# Shaping an antibody against a bacterial four-helix bundle protein

The starting design is an antibody Fv whose heavy-chain loops sit against the helices and N-terminal region of a bacterial four-helix bundle protein, while its light chain covers neighboring loops.

Target: MRIFIRVNLKRGCRATLYLLRGFGVMREFDHERLNVYQRSICFVAWTSELLDSIPKSQSVHNQLDRASTSVPLNIAEGNGKYKEADRCKYFNTARGSALECAACLDVMVAKGLLDRELAKTGKQTLIQIVSMLVGLIRSNSAGRTH

Starting design: VH: QVQLQQSGPELVRPGASVKMSCKASGYDVTLRSMHWVKQRPGQALEWIGMIHSGWDILTLNQKFRGKATLNVDKSSNTAYMQLSSLTSEDSAVYYCARGLITFKYWGQGTTLTVSS VL: DIQMTQSPASLSASVGETVTITCRASENIYRRLTWYQQKQGKSPQLLVYNADALAEGVPSRFSGSGSGTQFSLKINSLQPEDFGGYFCQHSNSSSVTFGGGTKLEVK

In silico complex, binder last:
């Protein structure tokens, strides 16, 4: 059987964005407006679906669950800080957690738990998240003449 | 609790089309992959395709291109499959199922009978 | 595409017996093999995933084993509720393939 489909991850995760807006009458927290936050919630939804098929006896199950959860939490906390150095500390922790998620997917492929193309799907979303976090870190680290 | 409730049995004539539904409860249908599976009497399960509407992903088994069309209606939390140009070979039970790699949740099935 | 060859196609056994059903993949699928039970007139139910992990609520008399291309489902001490159909499945990002099924009947 042959499958003819193209996966377009750049357009992905409208369901997660819609879920955040599904409260309707609630005011949004400032971090909810960040594209990187929305994308990280998108990735959490994806890992949740993946982890339904990965046994909890595999230590990488809990490692991915923890690391993927850490990404949006650190983005929200960093965005709530006043000082740029404090903000960047949390954004850099979020970036580290996103890289850890990518490594978890590689571990799953190496163990035969996950096929390479499905892992690539998750890693493409993580690349977007890391890129946005680098941008946030740079915008909060810009040099000054004084 | 997750449930998938499928539409009732269909009796249709050859050449017609039919549209079946799979109503999801206990979760937002746009957050998970939805698969469709065919089972003729006494035969193995046959995968038709998958839709993940939240990611705009649609995958069809080549055998069902031009035969099956998959959609999701977000407002009713319902997945749909339309089968066109029906023949007696399309008489089967059709299941919806949720999962990415393994299918933990299944609908109860919709029986389609194509009869002249 | 990966083909799944399941055997036997049918099997007769008595309550209390131990039975084994096998599934062969046409190429290495590592441990990405799932087993379902399907009782007459009902939808499939998940039994085993990742070759040997029992789904929630599945009795310990069921066990899965194997890796690569050869996989087995073993049912120890059959109970009356265990009679019915059994299917293996493999899926990857692009396809889902089912075994031909095994009908387990009471002798």
């Amino acid at each position: 059987m042959r499958i003819f489909i193209r996966v377009n991850l750049k357009r992905g995760c409208r369901a997660t964005l819609y879920l955040l807006r599904g409260f309707g009458v609630m005011r949004e927290f400032d971090h909810e407006r960040l594209n990187v936050y929305q994308r990280s919630i998108c990735f959490v939804a994806w890992t949740s679906e993946l982890l339904d098929s990965i046994p909890k006896s595999q230590s990488v199950h809990n490692q991915l669950d923890r690391a993927s959860t850490s990404v949006p939490l650190n983005i929200a906390e960093g965005n709530g800080k006043y000082k740029e150095a404090d903000r960047c500390k949390y954004f850099n922790t979020a970036r580290g957690s996103a890289l850890e998620c990518a490594a978890c997917l590689d571990v799953m492929v190496a163990k035969g738990l996950l096929d390479r193309e499905l892992a690539k799907t998750g890693k493409q979303t993580l690349i977007q998240i890391v890129s946005m976090l680098v941008g946030l870190i740079r915008s909060n680290s810009a040099g000054r003449t004084h | 609790q997750v449930q998938l409730q499928q539409s009732g049995p269909e009796l249709v004539r050859p050449g017609a089309s039919v549209k079946m539904s799979c109503k999801a409860s206990g979760y937002d249908v746009t957050l998970r992959s939805m698969h469709w599976v065919k089972q003729r009497p006494g035969q193995a399960l046959e995968w038709i395709g998958m839709i993940h509407s939240g990611w705009d992903i649609l995958t069809l088994n080549q055998k069902f291109r031009g035969k099956a069309t998959l959609n999701v209606d977000k407002s009713s939390n319902t997945a749909y499959m339309q089968l066109s140009s029906l023949t007696s070979e399309d008489s089967a039970v059709y299941y919806c199922a949720r999962g990415l790699i393994t299918f933990k949740y299944w609908g109860q099935g919709t029986t389609l009978t194509v009869s002249s | 595409d990966i083909q799944m060859t399941q055997s036997p196609a049918s099997l007769s056994a008595s309550v209390g017996e131990t039975v084994t059903i096998t599934c062969r993949a046409s190429e290495n699928i590592y441990r990405r093999l799932t087993w379902y039970q399907q009782k007459q007139g009902k939808s499939p139910q998940l039994l085993v995933y990742n070759a040997d992990a029992l789904a929630e609520g599945v009795p310990s008399r069921f066990s899965g084993s194997g890796s690569g291309t050869q996989f087995s489902l073993k049912i120890n001490s059959l109970q009356p509720e265990d009679f019915g159909g059994y299917f293996c499945q493999h899926s990857n990002s692009s396809s889902v393939t089912f075994g031909g099924g095994t009908k387990l009947e009471v002798k």

Antibody residues carry H: (heavy) or L: (light), target residues have no prefix, and numbering is sequential along each chain. H:S33 hydrogen-bonds to E49, H:R32 and H:R98 pair with D52, and H:W55 lies against a patch including L9, C42 and W46. All structures and outcomes here are model predictions, untested by experiment. Each design alters the parent sequence, meaning the best so far.

## Design 1

L:R32 rests on L113–D115, framework residue L:Y49 touches S53 and P55, and L:S93 hydrogen-bonds to D115. Does L:R32H/L:Y49W/L:S93R strengthen or weaken the complex?

Result: It weakens the predicted complex. Histidine bonds to the L113 and L114 backbone and tryptophan reaches I54, but L:R93 loses the D115 bond and H:T102 loses one to S53. These losses may outweigh the gains.

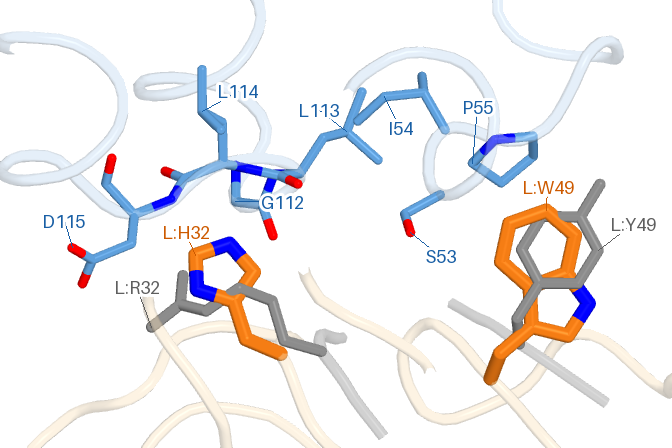
L:R32H/L:Y49W near S53–P55 and G112–D115, with old side chains gray, new ones orange and target residues blue. Throughout, dashed lines are the polar contacts of just the one model drawn; the discussion ignores those that don't recur across predictions.

## Design 2

In CDR-H2, H:H52 grazes E49 and H:I57 touches V7, while L:V96 has no lasting contact. Does H:H52R/H:I57T/L:V96T undermine what the parent sequence does well?

Result: No, it is predicted to build on it, and becomes the parent sequence. H:R52 forms a salt bridge with E49, and neither threonine holds the target. A long, positive side chain reaching this acid is a plausible cause, though the change is not isolated.

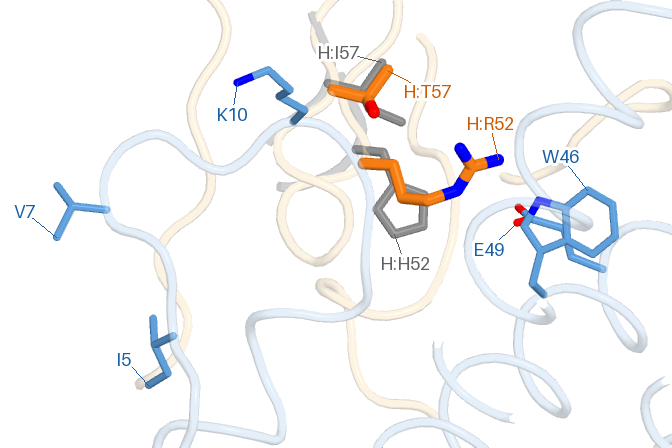
H:H52R/H:I57T near V7, W46 and E49.

## Design 3

H:T30 and L:S94 now lack steady contacts, while H:S53 brushes R14 and L:N92 brushes D115. Does H:T30I/H:S53A/L:N92S/L:S94R bind less or more avidly than the parent sequence?

Result: More avidly, by prediction, and these changes carry forward. H:I30 settles against Y18, L:R94 grazes E117, and the other two contacts stay faint. The added nonpolar contact in CDR-H1 may contribute.

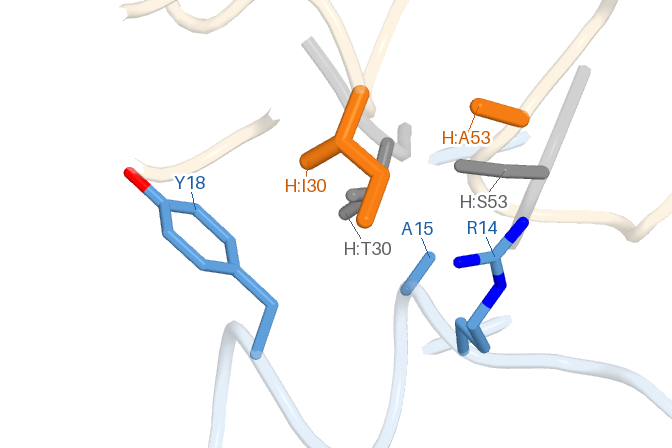
H:T30I/H:S53A beside R14, A15 and Y18.

## Design 4

H:S33 bonds to E49, H:W55 covers C42, A45 and W46, H:D56 pairs with R14, and L:S93 bonds to D115. Can H:S33A/H:W55L/H:D56G/L:S93G out-bind the parent sequence?

Result: No, its predicted binding falls short. Alanine keeps only the backbone bond to E49, leucine leaves the W46 patch, and the glycines give up the R14 bridge and D115 bonds. New links from H:G56 to V7 and L:R94 to D115 apparently cannot compensate.

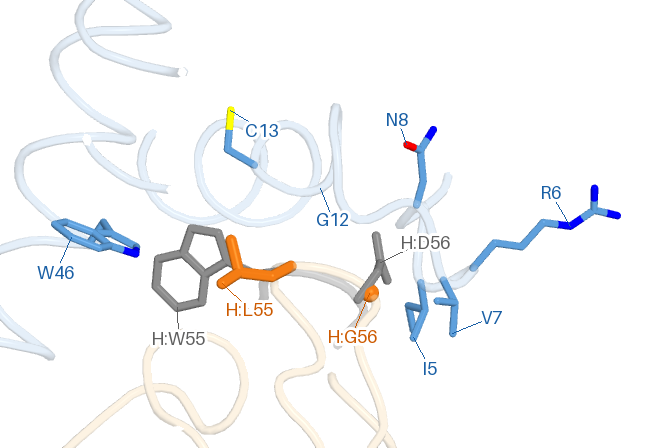
H:W55L/H:D56G near V7, N8, G12 and W46.

## Design 5

H:G54 bonds to the R14 and A15 backbone, H:W55 covers the W46 patch, and L:Y49 and L:N50 touch P55. Is H:G54D/H:W55Y/L:Y49M/L:N50F likely to hurt the interaction?

Result: Yes, it is predicted to. H:D54 bonds to T16, H:Y55 keeps W46 and bonds to T125, and L:F50 reaches I54 and L113. However, L:M49 disengages and H:T102 loses its S53 bonds, so the cost may lie around S53.

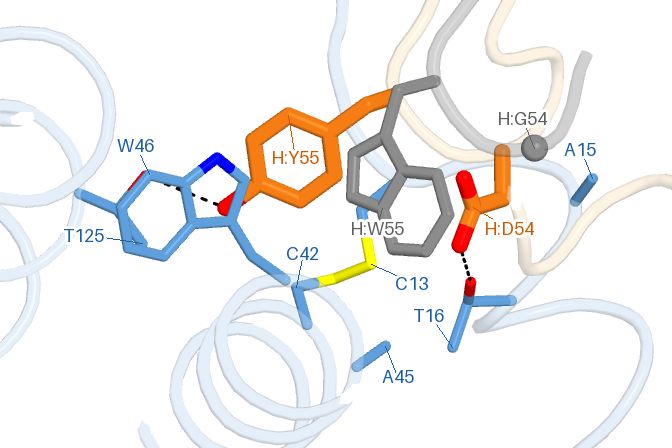
H:G54D/H:W55Y near T16, C42, W46 and T125.

## Design 6

H:S33 bonds to E49, H:D56 pairs with R14, H:I101 contacts S53 and L118, and L:Y30 touches G112. Does H:S33K/H:D56I/H:I101S/L:Y30H strengthen or weaken the complex?

Result: It greatly weakens the modelled complex. The antibody shifts, H:K33 and H:S101 only skim the target, and H:I56 trades the salt bridge for contact with V7. L:H30 keeps G112. Although lysine complements E49 in charge, it may be too long for serine's place.

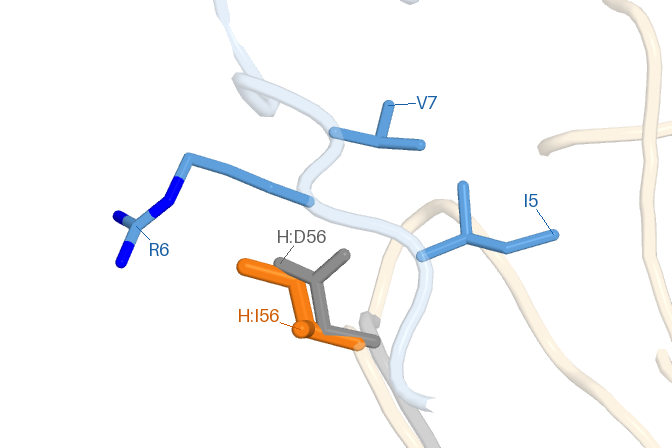
H:D56I near I5, R6 and V7, with the old antibody laid onto the new pose.

## Design 7

H:G54 bonds to the R14 and A15 backbone, H:T59 has no steady partner, L:A53 touches P55, and L:S92 grazes D115. Does H:G54N/H:T59S/L:A53D/L:S92T undermine the parent sequence's hold?

Result: Yes, the predicted hold suffers. H:N54 loses the backbone bonds without gaining firm packing, a likely cost. L:D53 still touches P55, while H:S59 and L:T92 make no lasting contact.

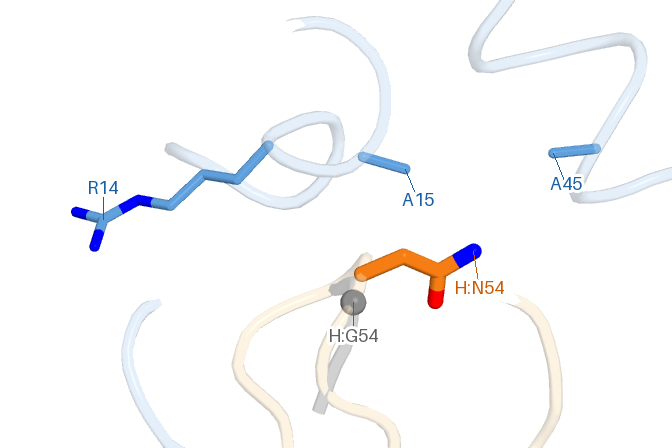
H:G54N beside R14, A15 and A45.

## Design 8

H:I30 touches Y18, H:S33 bonds to E49, H:D56 pairs with R14, and H:L100 in CDR-H3 lies against E49, L50 and L118. Does H:I30M/H:S33R/H:D56E/H:L100T bind less or more avidly?

Result: Far less avidly, by prediction. H:R33 gains a salt bridge to E49, but H:M30 leaves Y18, H:E56 loses R14, and H:T100 makes only glancing contacts. The new charge pair probably cannot repay such widespread losses.

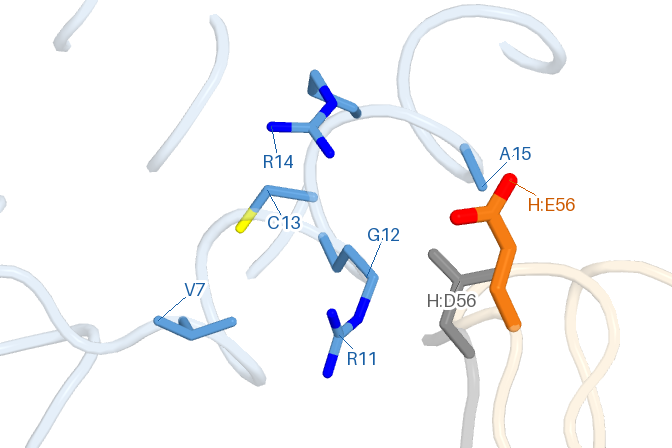
H:D56E near R11, G12 and R14.

## Design 9

H:D56 contacts G12 and R14, H:G99 grazes E49, and L:Y30 rests on G112. Can H:D56N/H:G99A/L:Y30R out-bind the parent sequence?

Result: No, it is computed to fall short. Neutral asparagine loses the R14 salt bridge, and alanine still just grazes E49. L:R30 bonds to the A110 backbone, but nearby L:R32 lets go of L113–D115. Either loss could matter.

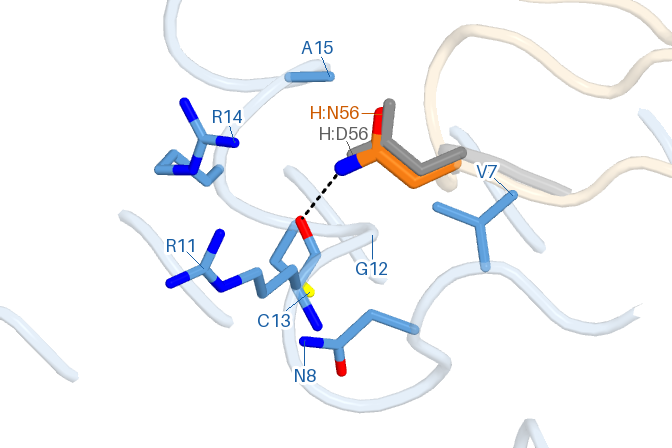
H:D56N near N8, R11, G12 and R14.

## Design 10

H:L31 touches A15 and L19, H:R32 engages S48, E49 and D52, H:L100 covers E49, L50 and L118, and L:S93 bonds to D115. Is H:L31I/H:R32P/H:L100P/L:S93D likely to hurt the interaction?

Result: Yes, the predicted harm is large. Both prolines touch only E49, H:I31 keeps only L19, and L:D93 loses the side-chain bond to D115. Proline cannot replace arginine's polar contacts and may distort both loops, since neighboring H:S33 and H:I101 also lose bonds.

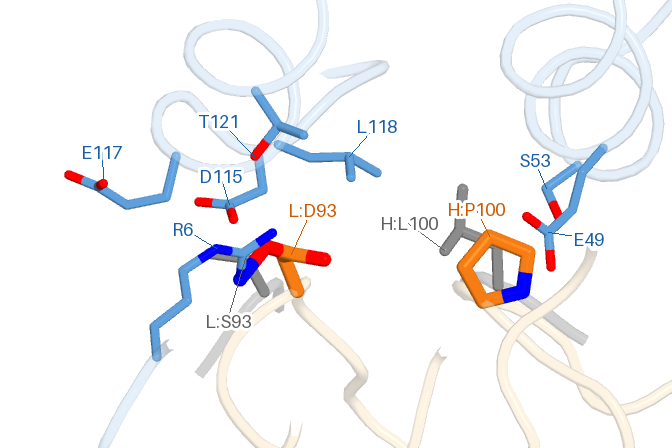
H:L100P/L:S93D near E49, S53, D115 and L118.

## Design 11

H:R52 pairs with E49, H:L100 lies against E49, L50 and L118, H:T102 bonds to S53, and L:Y49 touches S53 and P55. Does H:R52K/H:L100D/H:T102I/L:Y49K strengthen or weaken the complex?

Result: It sharply weakens the predicted complex. No reliable arrangement emerges, so contacts cannot explain the outcome. Removing threonine's hydroxyl and tyrosine's ring beside S53 is one possible cost.

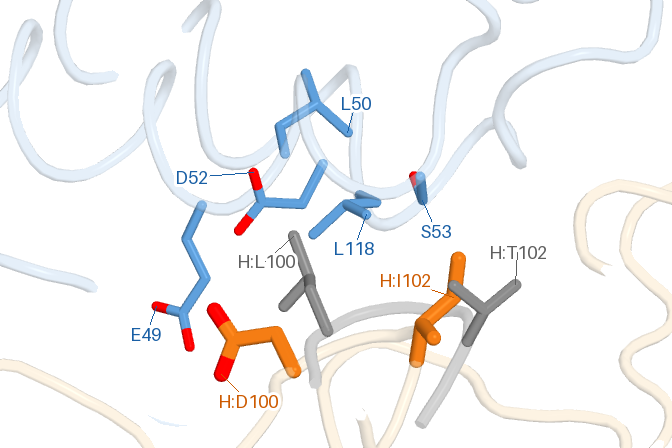
H:L100D/H:T102I with E49, L50, D52, S53 and L118.

## Design 12

H:D56 pairs with R14 and H:R98 with D52, while H:L58 brushes I5 and R6, and L:S92 brushes D115. Does H:D56P/H:L58F/H:R98N/L:S92F undermine what the parent sequence does well?

Result: Yes, it undermines predicted binding. The antibody shifts and both salt bridges disappear. H:N98 bonds to E49 instead, but neither phenylalanine finds a firm contact, so the lost charge pairs probably go uncompensated.

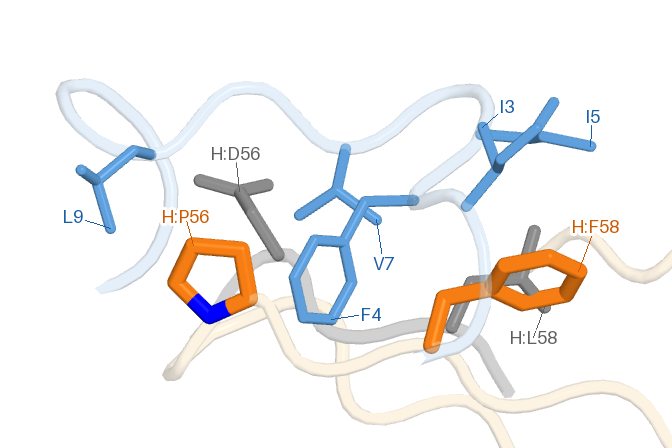
H:D56P/H:L58F near I5, V7 and L9, with the old antibody laid onto the new pose.

## Design 13

H:G54 bonds to the R14 and A15 backbone, H:W55 covers the W46 patch, H:T102 bonds to S53, and L:S93 bonds to D115. Does H:G54F/H:W55F/H:T102N/L:S93G bind less or more avidly?

Result: More avidly in the model, making it the parent sequence. The antibody shifts, with H:F54 nestled among T16, L20, C42 and A45, and H:F55 against L9 and W46. H:I30 and H:L31 reach L20, and H:N102 bonds to the S53 backbone. The new hydrophobic packing plausibly outweighs the bonds lost at H:54 and L:93.

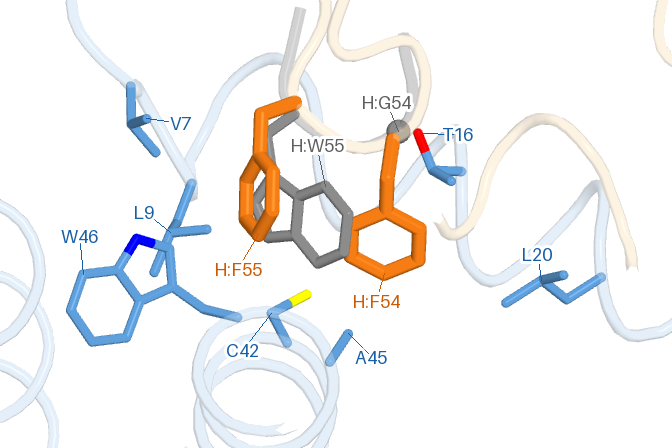
H:G54F/H:W55F near L9, T16, L20, C42, A45 and W46.

## Design 14

H:S33 bonds to E49, H:T57 now touches I5, H:G99 grazes E49, and H:L100 rests on E49 and L50. Can H:S33R/H:T57I/H:G99I/H:L100Y out-bind the parent sequence?

Result: No, it is predicted to fall far short. The antibody cannot be placed with confidence, leaving its contacts unknown. Three enlarged side chains around E49 may overcrowd the interface.

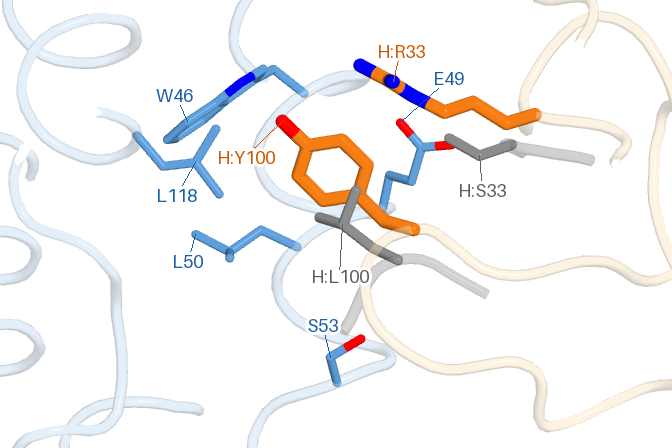
H:S33R/H:L100Y with W46, E49, L50 and S53.

## Design 15

H:L31 touches L20, H:R32 engages S48, E49 and D52, H:L58 skims F4 and I5, and H:I101 contacts S53. Is H:L31M/H:R32K/H:L58A/H:I101M likely to hurt the interaction?

Result: No, predicted binding stays about the same, and the parent sequence is retained. Lysine preserves the S48 bond and D52 bridge, while H:M101 keeps S53 and adds I54. H:M31 loosens from L20 and H:A58 has no steady contact. Conserving the polar links probably explains the tie.

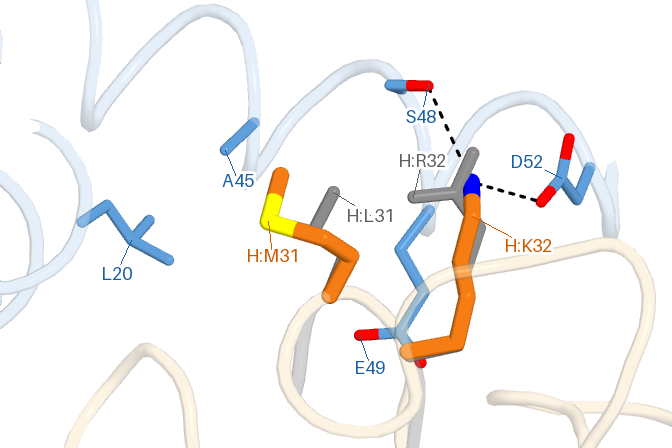
H:L31M/H:R32K near L20, S48, E49 and D52.

## Design 16

H:R52 pairs with E49, H:A53 has no lasting contact, and H:L100 rests on E49 and L50. Does H:R52S/H:A53G/H:L100E strengthen or weaken the complex?

Result: It does neither appreciably in the model, so the parent sequence stays. The antibody shifts, H:S52 loses the salt bridge, and H:G53 grazes G12. H:E100 hydrogen-bonds to W46 and lies against W46 and E49, which may offset the loss.

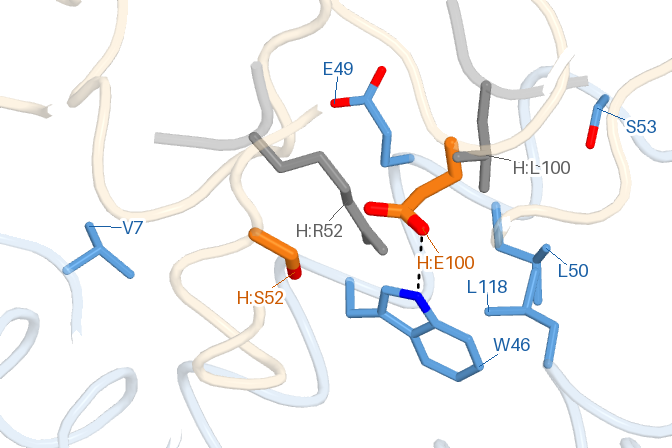
H:R52S/H:L100E near W46, E49 and L50.

## Design 17

H:F54 contacts T16, L20, C42 and A45, H:F55 touches L9 and W46, H:L100 covers E49 and L50, and H:I101 contacts S53. Does H:F54V/H:F55W/H:L100N/H:I101Y undermine the parent sequence's hold?

Result: Yes, it severely undermines the predicted hold. H:V54 moves to R14 and A15, H:W55 touches C42 and W46 but not L9, and H:N100 loses L50. H:I30 and H:L31 also leave L20. Although H:Y101 gains L50, L114 and L118, the lost hydrophobic packing probably matters more.

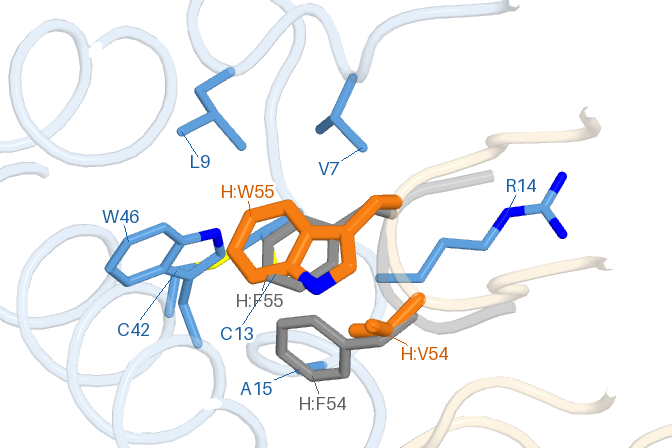
H:F54V/H:F55W near L9, R14, A15, C42 and W46.

## What this target wants from a binder

Design 13 is the best overall, with predicted binding far better than the start. It accumulates H:T30I/H:H52R/H:S53A/H:G54F/H:W55F/H:I57T/H:T102N and L:N92S/L:S93G/L:S94R/L:V96T.

Final design: VH: QVQLQQSGPELVRPGASVKMSCKASGYDVILRSMHWVKQRPGQALEWIGMIRAFFDTLTLNQKFRGKATLNVDKSSNTAYMQLSSLTSEDSAVYYCARGLINFKYWGQGTTLTVSS VL: DIQMTQSPASLSASVGETVTITCRASENIYRRLTWYQQKQGKSPQLLVYNADALAEGVPSRFSGSGSGTQFSLKINSLQPEDFGGYFCQHSSGRSTTFGGGTKLEVK

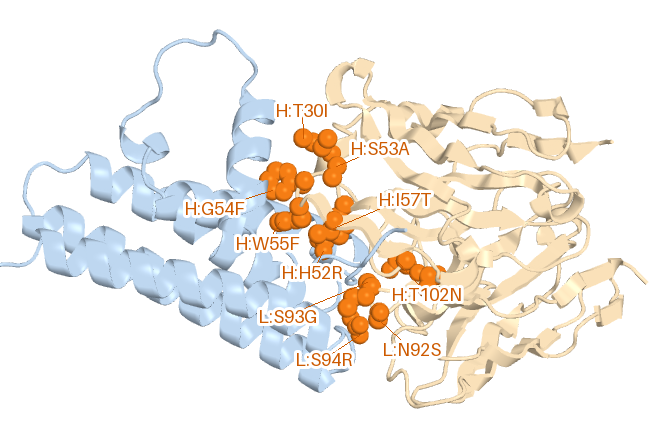
The final complex, with the target pale blue, the antibody pale orange and side chains that differ from the start as orange spheres.

Because changes always come in groups, preferences at single positions remain inferences. The predictions favor hydrophobic coverage of L9, T16, L20, C42, A45 and W46, supplied by phenylalanines at H:54 and H:55 and aliphatic residues at H:30 and H:31.

They also favor positive charges facing the target's acids: H:R32 and H:R98 at D52, H:R52 at E49, and L:R32 and L:R94 at D115. Lysine appears acceptable at H:32. Near E49, small residues suit H:33 and H:99, and leucine suits H:100, although a design with glutamate there and serine at H:52 ties. Around S53 and P55, the favored arrangement combines hydrogen bonds from H:101 and H:102 with tyrosine at L:49.

The predictions disfavor designs that put long side chains at H:33, place prolines in the contacting heavy-chain loops, or surrender a D52 salt bridge. Every design replacing H:D56 also fares worse, though that aspartate has no steady contact in the final complex. Above all, they favor keeping the hydrophobic patch covered while preserving the polar links along E49, D52 and S53.